Replacements in a minibinder against a restriction endonuclease S subunit

A tryptophan stands among leucines and isoleucines on a largely helical face of the target, restriction endonuclease subunit S from Bacteroidales (the sequence may be a single domain of it). An 87-residue helical minibinder was modelled against this face. All structures and outcomes came from computation, and none was measured in an experiment.

Target: MEQWKEYKLSDILSIVSGFAYKGEYLGKGESLLLGMGCVSYSELFLEKGMRPYAGEFPERYSVEAGDIVLATRQQSDNLPILGMPAIVPQKFKGKKMVFGANLYKVVPKSPEFPIDYIYWLLKTPAYIRHIRSCQTGTTVRMITKANIEDYAFMCPCKEQRNQISKLLWDIEMKIVLNRRINDNLEQQAQALFK

Starting binder: SIEDDLIELKEKLLKLFYELFNKKPDPEEVKQFIEAIIKFVKEIIKSLKDEKKPSNAPIIQFLEFIIIVLKKIKKEAEEQEKKRKKR

Predicted complex (target, then binder):
Amino acid sequence: MEQWKEYKLSDILSIVSGFAYKGEYLGKGESLLLGMGCVSYSELFLEKGMRPYAGEFPERYSVEAGDIVLATRQQSDNLPILGMPAIVPQKFKGKKMVFGANLYKVVPKSPEFPIDYIYWLLKTPAYIRHIRSCQTGTTVRMITKANIEDYAFMCPCKEQRNQISKLLWDIEMKIVLNRRINDNLEQQAQALFK
Amino acid sequence: SIEDDLIELKEKLLKLFYELFNKKPDPEEVKQFIEAIIKFVKEIIKSLKDEKKPSNAPIIQFLEFIIIVLKKIKKEAEEQEKKRKKR
Repeated sequence: MEQWKEYKLSDILSIVSGFAYKGEYLGKGESLLLGMGCVSYSELFLEKGMRPYAGEFPERYSVEAGDIVLATRQQSDNLPILGMPAIVPQKFKGKKMVFGANLYKVVPKSPEFPIDYIYWLLKTPAYIRHIRSCQTGTTVRMITKANIEDYAFMCPCKEQRNQISKLLWDIEMKIVLNRRINDNLEQQAQALFK
Repeated sequence: SIEDDLIELKEKLLKLFYELFNKKPDPEEVKQFIEAIIKFVKEIIKSLKDEKKPSNAPIIQFLEFIIIVLKKIKKEAEEQEKKRKKR
């Protein structure tokens, strides 16, 4: 096994703050605003966290399909999403999208650290424990960019990163497919007995 | 169920690749953990083969590929252990 190297998140990515949108523009317009409701501890992305938005916004606050956003805060211990990632589905490619101030956006610094690998890195228990050790607030938990960027971890070479990322994504896709098949069979059975 | 087994496998792989290696673990610890994952995957494959469903073939092939990759990682850990023992 090639020797794994120690990194901080700041070595491989940048964290960008979200847009302070105006509520009067929500619910209308051609753009989609991503809110904290997009983030889940168990799913890749929750589309119900997206809302139409009619306002103008600077290009630096745009987000694209395949990008990772992070929850900047957590309002309930029952929804432990602080610092956790959501990855924007490819179905939104070409859609004009903006991420709100309750989210950070992850920007990879190099193609040697692909966003797929970074996504899974941010799902590990070690990362989650780091976030919990740095969080502030008692009722509403919050995390800073600097505290996220300070997370230290071991990282394999590029070839191993790609192999690990592929295995985890392949497993996730098998889980999703199997869940869809089971849901379809259950719906068909219910229809037959009505 | 296979969905539950796949979720458990995903969690074991996340622990191996990100959490365990983050601690700079002993190569013997890595080897033993990989052996446990391989055993778990083999049990899943056996269960799927015992069902005798042709529709299981693609997921069995996927699981067999995971074993091949895990064996390569285990061999690398064994080589690291041998280097430490030689000097």

Every replacement was made in the binder, and each mutant was built on and compared with the running best, initially the starting design. Three-letter residue names refer to the target unless marked as the binder's.

Mutant 1. Glutamate 19 to arginine in helix 1 was paired with glutamate 76 to lysine in helix 3. The first glutamate had formed a salt bridge with Arg129, while the second touched Met1 and hydrogen-bonded to Gln160. Predicted binding was reduced. The binder shifted, the arginine found no lasting partner, and the lysine only rested against Gln160. Losing both polar links probably contributed.

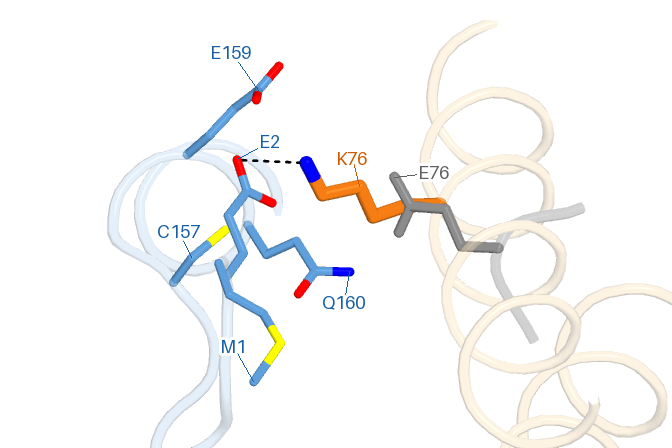
Binder glutamate 76 (gray) to lysine (orange), with target Met1, Glu159 and Gln160 (blue). Throughout, dashed lines are the polar contacts of just the one model drawn; the description keeps to bonds found in a majority of the models.

Mutant 2. Isoleucine 7 to valine in helix 1 came with phenylalanine 62 to leucine in helix 3. The isoleucine had touched Ile175, and the ring lay against Asp170, Ile171 and Lys174. The mutant scored far below the running best. No reliable placement emerged, perhaps because two smaller side chains left this helical surface poorly covered.

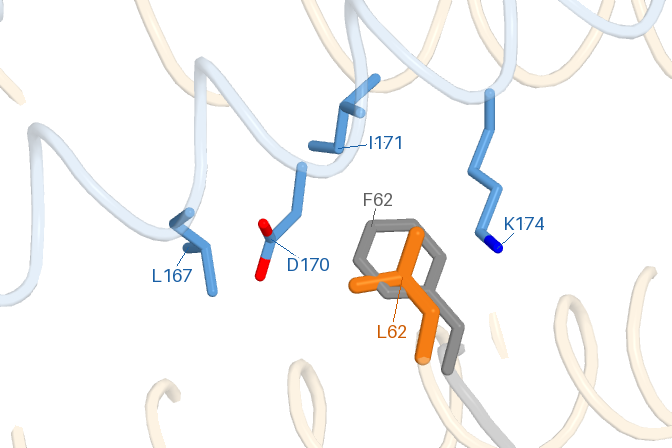
Binder phenylalanine 62 to leucine, with target Asp170, Ile171 and Lys174.

Mutant 3. The replacements were asparagine 22 to glutamine and phenylalanine 62 to methionine. The loop asparagine had touched Phe153 and hydrogen-bonded to the Met154 backbone, while the ring covered Asp170, Ile171 and Lys174. The modelled interaction got weaker. Both new residues kept the same partners, so the contacts did not explain the loss.

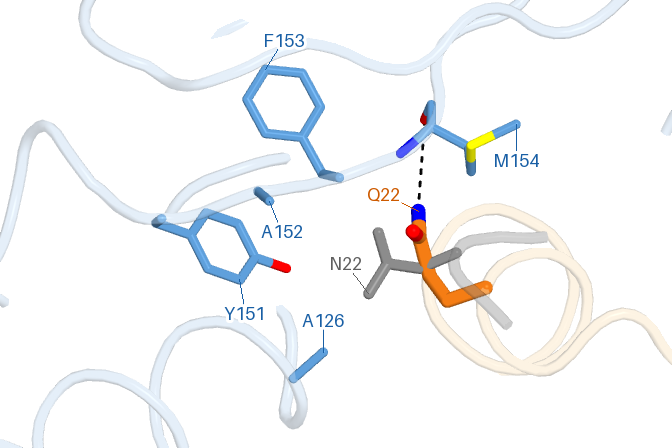
Binder asparagine 22 to glutamine, with target Phe153 and Met154.

Mutant 4. Phenylalanine 17 to tyrosine altered a helix 1 ring lying on Ile164 and Leu167, and isoleucine 66 to aspartate altered a helix 3 contact with Ile171. Predicted binding was greatly reduced, and the model found no dependable arrangement. Burying a hydroxyl and a charge against hydrocarbon, away from water, was probably costly.

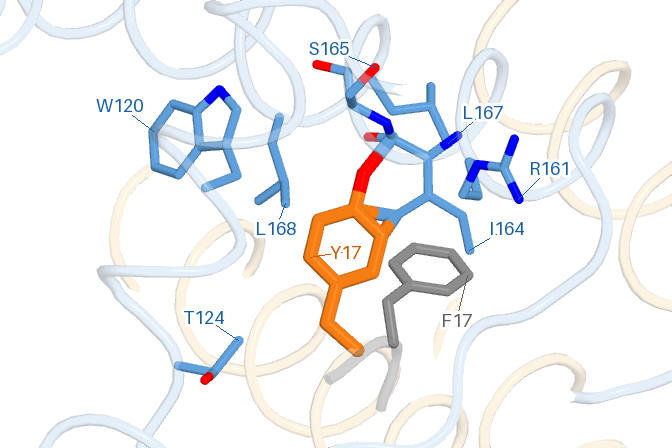
Binder phenylalanine 17 to tyrosine, with target Trp120, Ile164 and Leu167.

Mutant 5. Tyrosine 18 to methionine was combined with asparagine 22 to aspartate. The helix 1 tyrosine had spanned Tyr117, Trp120, Leu121, Thr124 and Ile164, and the asparagine met Phe153 and the Met154 backbone. Predicted binding was much weaker. The binder moved, methionine lay on Pro125 and Ala126, and aspartate only grazed Arg129 and Met154. Lost cover around Trp120 and the lost hydrogen bond could each have mattered.

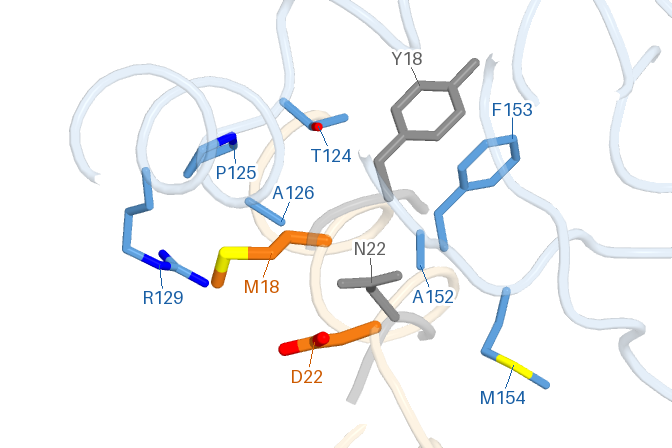
Binder tyrosine 18 to methionine and asparagine 22 to aspartate, with target Pro125, Ala126, Arg129 and Met154.

Mutant 6. Leucine 6 to phenylalanine enlarged a helix 1 residue touching Lys174 and Ile175. Glutamine 80 to methionine replaced a helix 3 residue hydrogen-bonded to the Met1 backbone. This pair scored below the running best. The ring gained no new partners, methionine had no steady contact, and the salt bridge to Arg129 disappeared. The added bulk apparently did not repay the lost polar links.

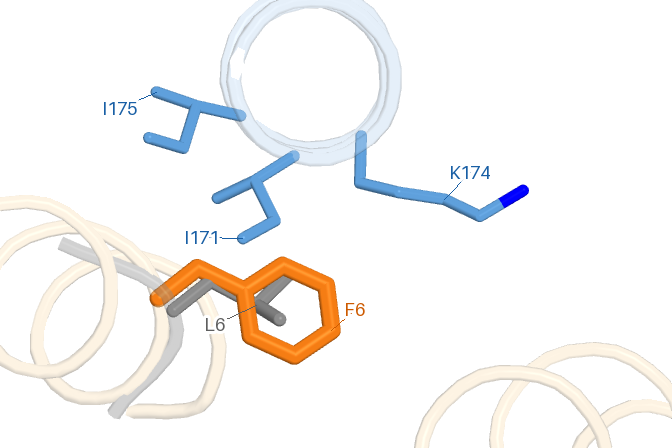
Binder leucine 6 to phenylalanine, with target Lys174 and Ile175.

Mutant 7. Glutamate 19 to alanine removed the partner of Arg129, and phenylalanine 62 to tryptophan enlarged the ring on Asp170, Ile171 and Lys174. The modelled interaction got much weaker. Tryptophan kept those neighbours, but alanine made no lasting contact and the binder shifted. Mutant 1 had also shifted, suggesting that the salt bridge helped position this early design.

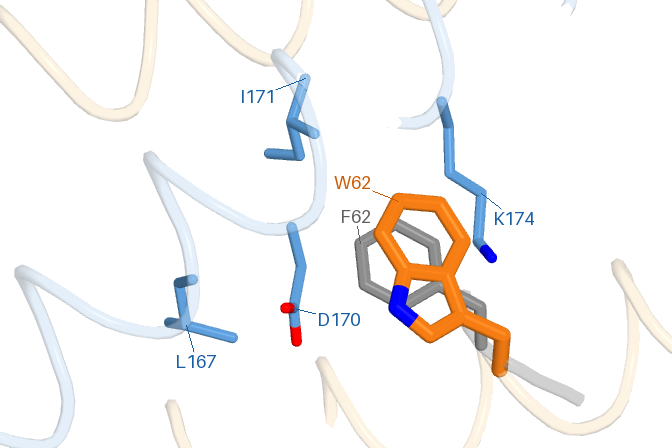
Binder phenylalanine 62 to tryptophan, with target Asp170, Ile171 and Lys174.

Mutant 8. Proline 58 to aspartate and isoleucine 59 to aspartate changed two helix 3 residues that had no steady target contact. Predicted binding was improved, and both were carried forward. The binder's Asp59 formed a salt bridge with Lys174, which its Asp58 only brushed. Negative charge beside that lysine was the likely benefit.

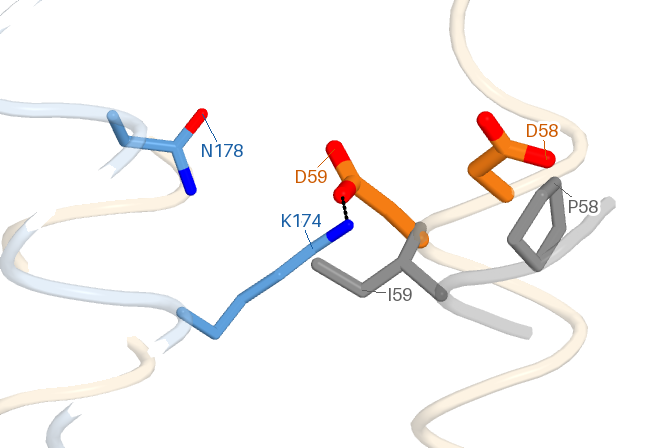
Binder proline 58 and isoleucine 59, each to aspartate, with target Lys174 and Asn178.

Mutant 9. Lysine 23 to phenylalanine changed a loop residue with no regular partner, and valine 69 to serine changed a helix 3 residue that grazed Leu167. The mutant scored above the running best and replaced it. Neither position gained a contact, leaving the cause unclear. Elsewhere, the binder's Asp59 added a hydrogen bond to Asn178, while some packing on Ile175 was lost.

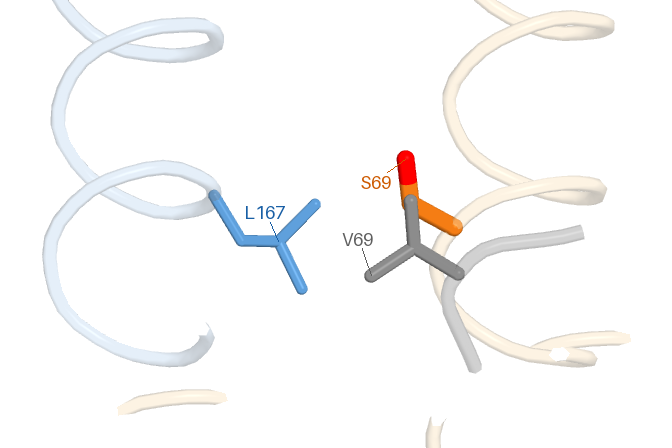
Binder valine 69 to serine, with target Leu167.

Mutant 10. Helix 1 received leucine 13 to alanine and phenylalanine 21 to threonine. The leucine had touched Leu167 and Leu168, and the ring touched Trp4. Predicted binding was stronger, and both replacements were kept. Alanine still reached both leucines, and the threonine's backbone hydrogen-bonded to that of Met154, while the binder's Asn22 lost its bond there. The binder's Leu14 moved from Trp120 to Lys123 and Thr124, and its Leu16 met Ile164. Smaller side chains may have let the helix settle more closely.

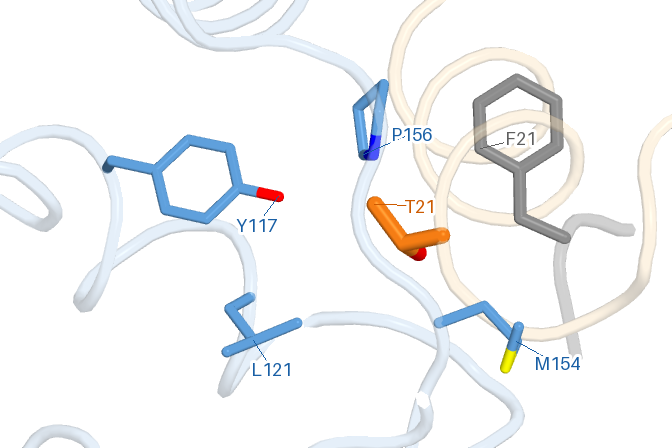
Binder phenylalanine 21 to threonine, the old binder overlaid on the new pose, with target Met154 and Pro156.

Mutant 11. Lysine 10 to phenylalanine accompanied phenylalanine 62 to arginine. The helix 1 lysine had lain along Trp120, Ile171 and Ile175 and paired with Glu172, while the ring covered Asp170, Ile171 and Lys174. Predicted binding was sharply reduced, with no trustworthy placement. Plausible causes were the lost salt bridge and a positive charge brought beside Ile171 and Lys174.

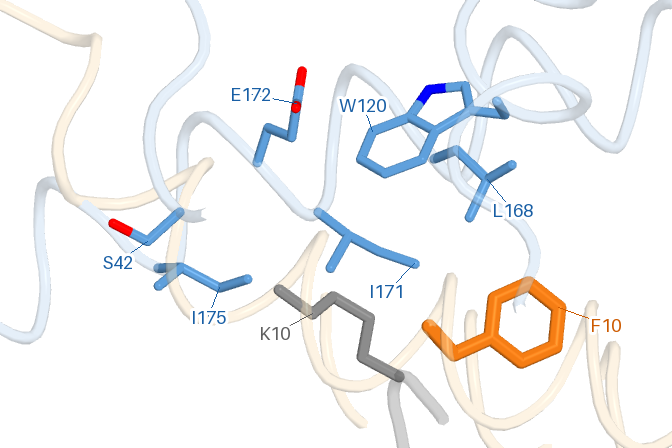
Binder lysine 10 to phenylalanine, with target Trp120, Ile171, Glu172 and Ile175.

Mutant 12. Phenylalanine 17 to tyrosine was paired with aspartate 59 to asparagine. The ring by then sat among Tyr117, Trp120, Leu121, Thr124, Ile164 and Leu168, and the aspartate engaged Lys174 and Asn178. The modelled interaction got weaker. Tyrosine hydrogen-bonded to the backbone at Tyr117 and Leu121, and asparagine to Lys174 and Asn178. These bonds apparently did not offset the missing salt bridge, the buried hydroxyl, or both.

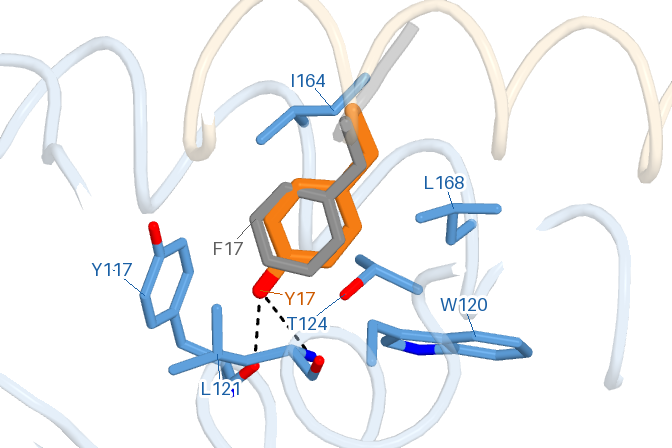
Binder phenylalanine 17 to tyrosine, with target Tyr117, Trp120 and Leu121.

Mutant 13. Threonine 21 to leucine changed the residue bonded to the Met154 backbone, and glutamate 76 to valine changed one touching Cys157, Glu159 and Gln160. Predicted binding was essentially unchanged, and the running best stayed. Leucine kept the bond, which needs no particular side chain, and added Pro156, while valine lost Cys157. These differences may have cancelled.

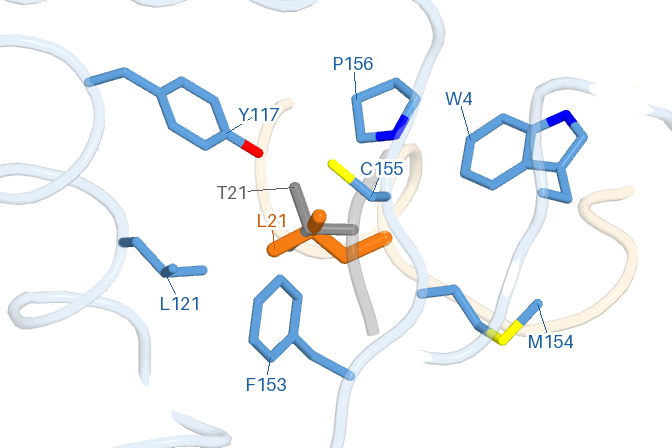
Binder threonine 21 to leucine, with target Met154 and Pro156.

Mutant 14. Tyrosine 18 to asparagine came with proline 27 to phenylalanine in helix 2. The tyrosine by then touched Pro125 and Ala126 and hydrogen-bonded to Arg129, whereas the proline had no steady partner. Predicted binding was improved, giving a new running best. Asparagine lay on Thr124 and Pro125 and hydrogen-bonded to the Ala126 backbone. The new ring met Trp4, as did the binder's Leu20. Either the backbone bond or the cover over Trp4 could have supplied the gain.

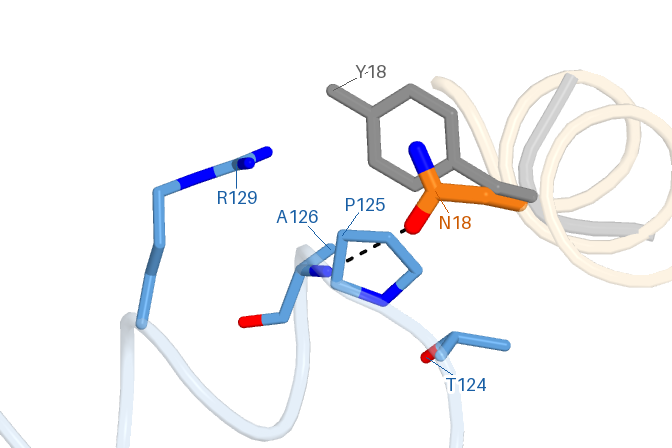
Binder tyrosine 18 to asparagine, with target Thr124, Pro125, Ala126 and Arg129.

Mutant 15. Glutamate 3 to aspartate shortened the helix 1 partner of Arg179, and isoleucine 66 to proline replaced a contact with Leu167. The mutant scored about level with the running best and was not kept. Aspartate traded the salt bridge for hydrogen bonds to Asn178 and Asn182, and proline skimmed Leu167 and Ile171. New helix 3 contacts with Gln160, Gln163 and Leu167 may have balanced the losses.

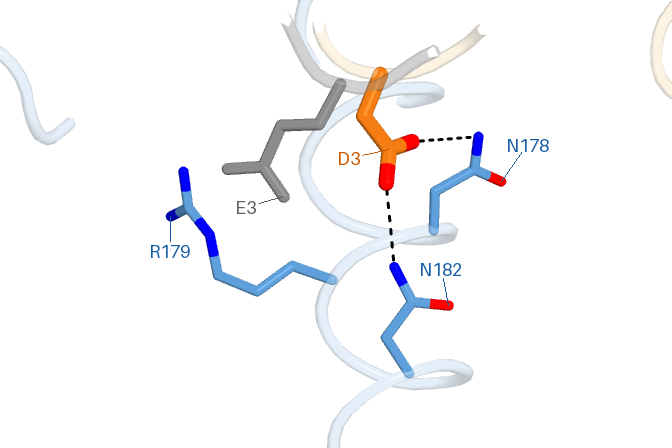
Binder glutamate 3 to aspartate, with target Asn178, Arg179 and Asn182.

Mutant 16. Leucine 20 to methionine altered a helix 1 residue touching Trp4, Gln160 and Ile164, and lysine 31 to valine altered a helix 2 residue without steady contact. Predicted binding was about the same, so neither was adopted. Methionine exchanged Trp4 for Pro156, and valine gained no partner. Either flexible hydrophobic chain seemed to suit position 20.

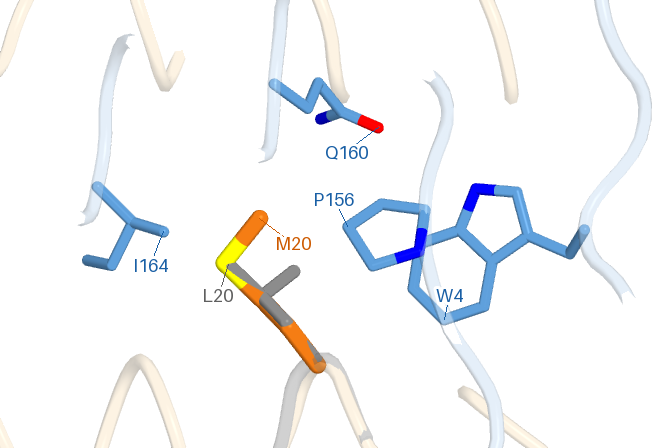
Binder leucine 20 to methionine, with target Trp4, Pro156, Gln160 and Ile164.

Mutant 17. Leucine 6 to isoleucine reshaped the contact with Lys174 and Ile175, and arginine 87 to glutamate changed the terminal residue, which grazed Gln3. The modelled interaction held about steady, and the running best remained. Isoleucine kept both partners, probably through its similar size, and glutamate had none. The salt bridge to Arg179 was lost without evident cost.

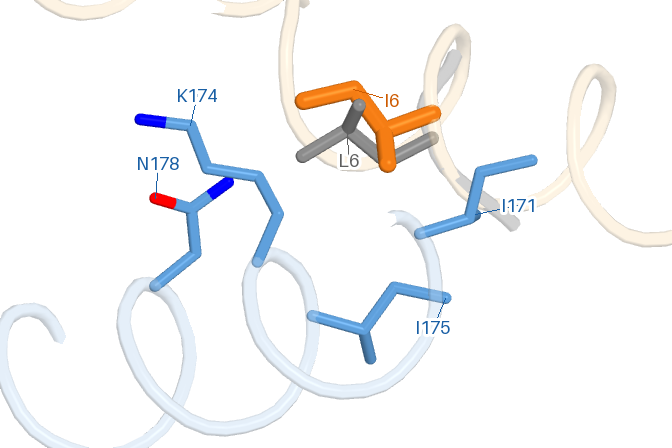
Binder leucine 6 to isoleucine, with target Lys174 and Ile175.

The overall best was mutant 14, which also carried the replacements of mutants 8, 9 and 10. It scored far above the start, with a confidently predicted interface.

Final binder: SIEDDLIELKEKALKLFNELTNFKPDFEEVKQFIEAIIKFVKEIIKSLKDEKKPSNADDIQFLEFIIISLKKIKKEAEEQEKKRKKR

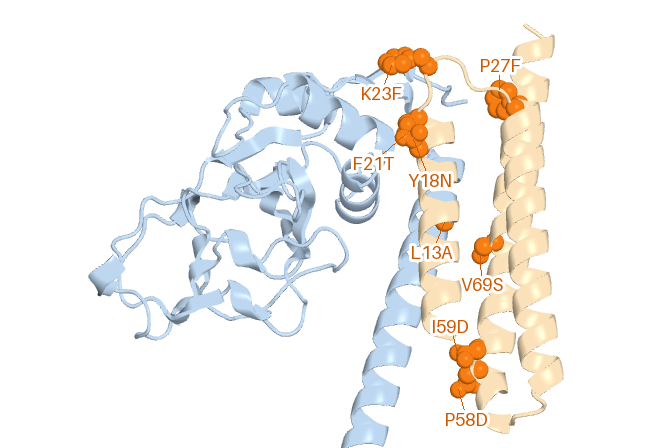
The final complex, with the target pale blue, the binder pale orange and side chains differing from the start as orange spheres.

Because replacements came in pairs, single preferences remained inferences. The predictions favored a hydrophobic core, with the binder's Phe17 among Tyr117, Trp120, Leu121 and Ile164, and its Phe62 over Ile171. They favored opposite charges beside that core, with the binder's Lys10 at Glu172 and its Asp59 at Lys174. Smaller residues suited binder positions 13 and 18, alanine against the leucines and asparagine at the Ala126 backbone. The binder's Thr21 held Met154 through its backbone, its Phe23 ended up against Phe153 and neighbouring strand residues, and its Leu20 and Phe27 covered Trp4. Similar side chains were tolerated at binder positions 3, 6 and 20.

The predictions argued against replacing the binder's Phe62, since all four mutants that did so scored lower. They also disfavored the pairs that put a hydroxyl on ring 17, placed a charge at position 66, or gave up the salt bridge to Glu172 or Lys174.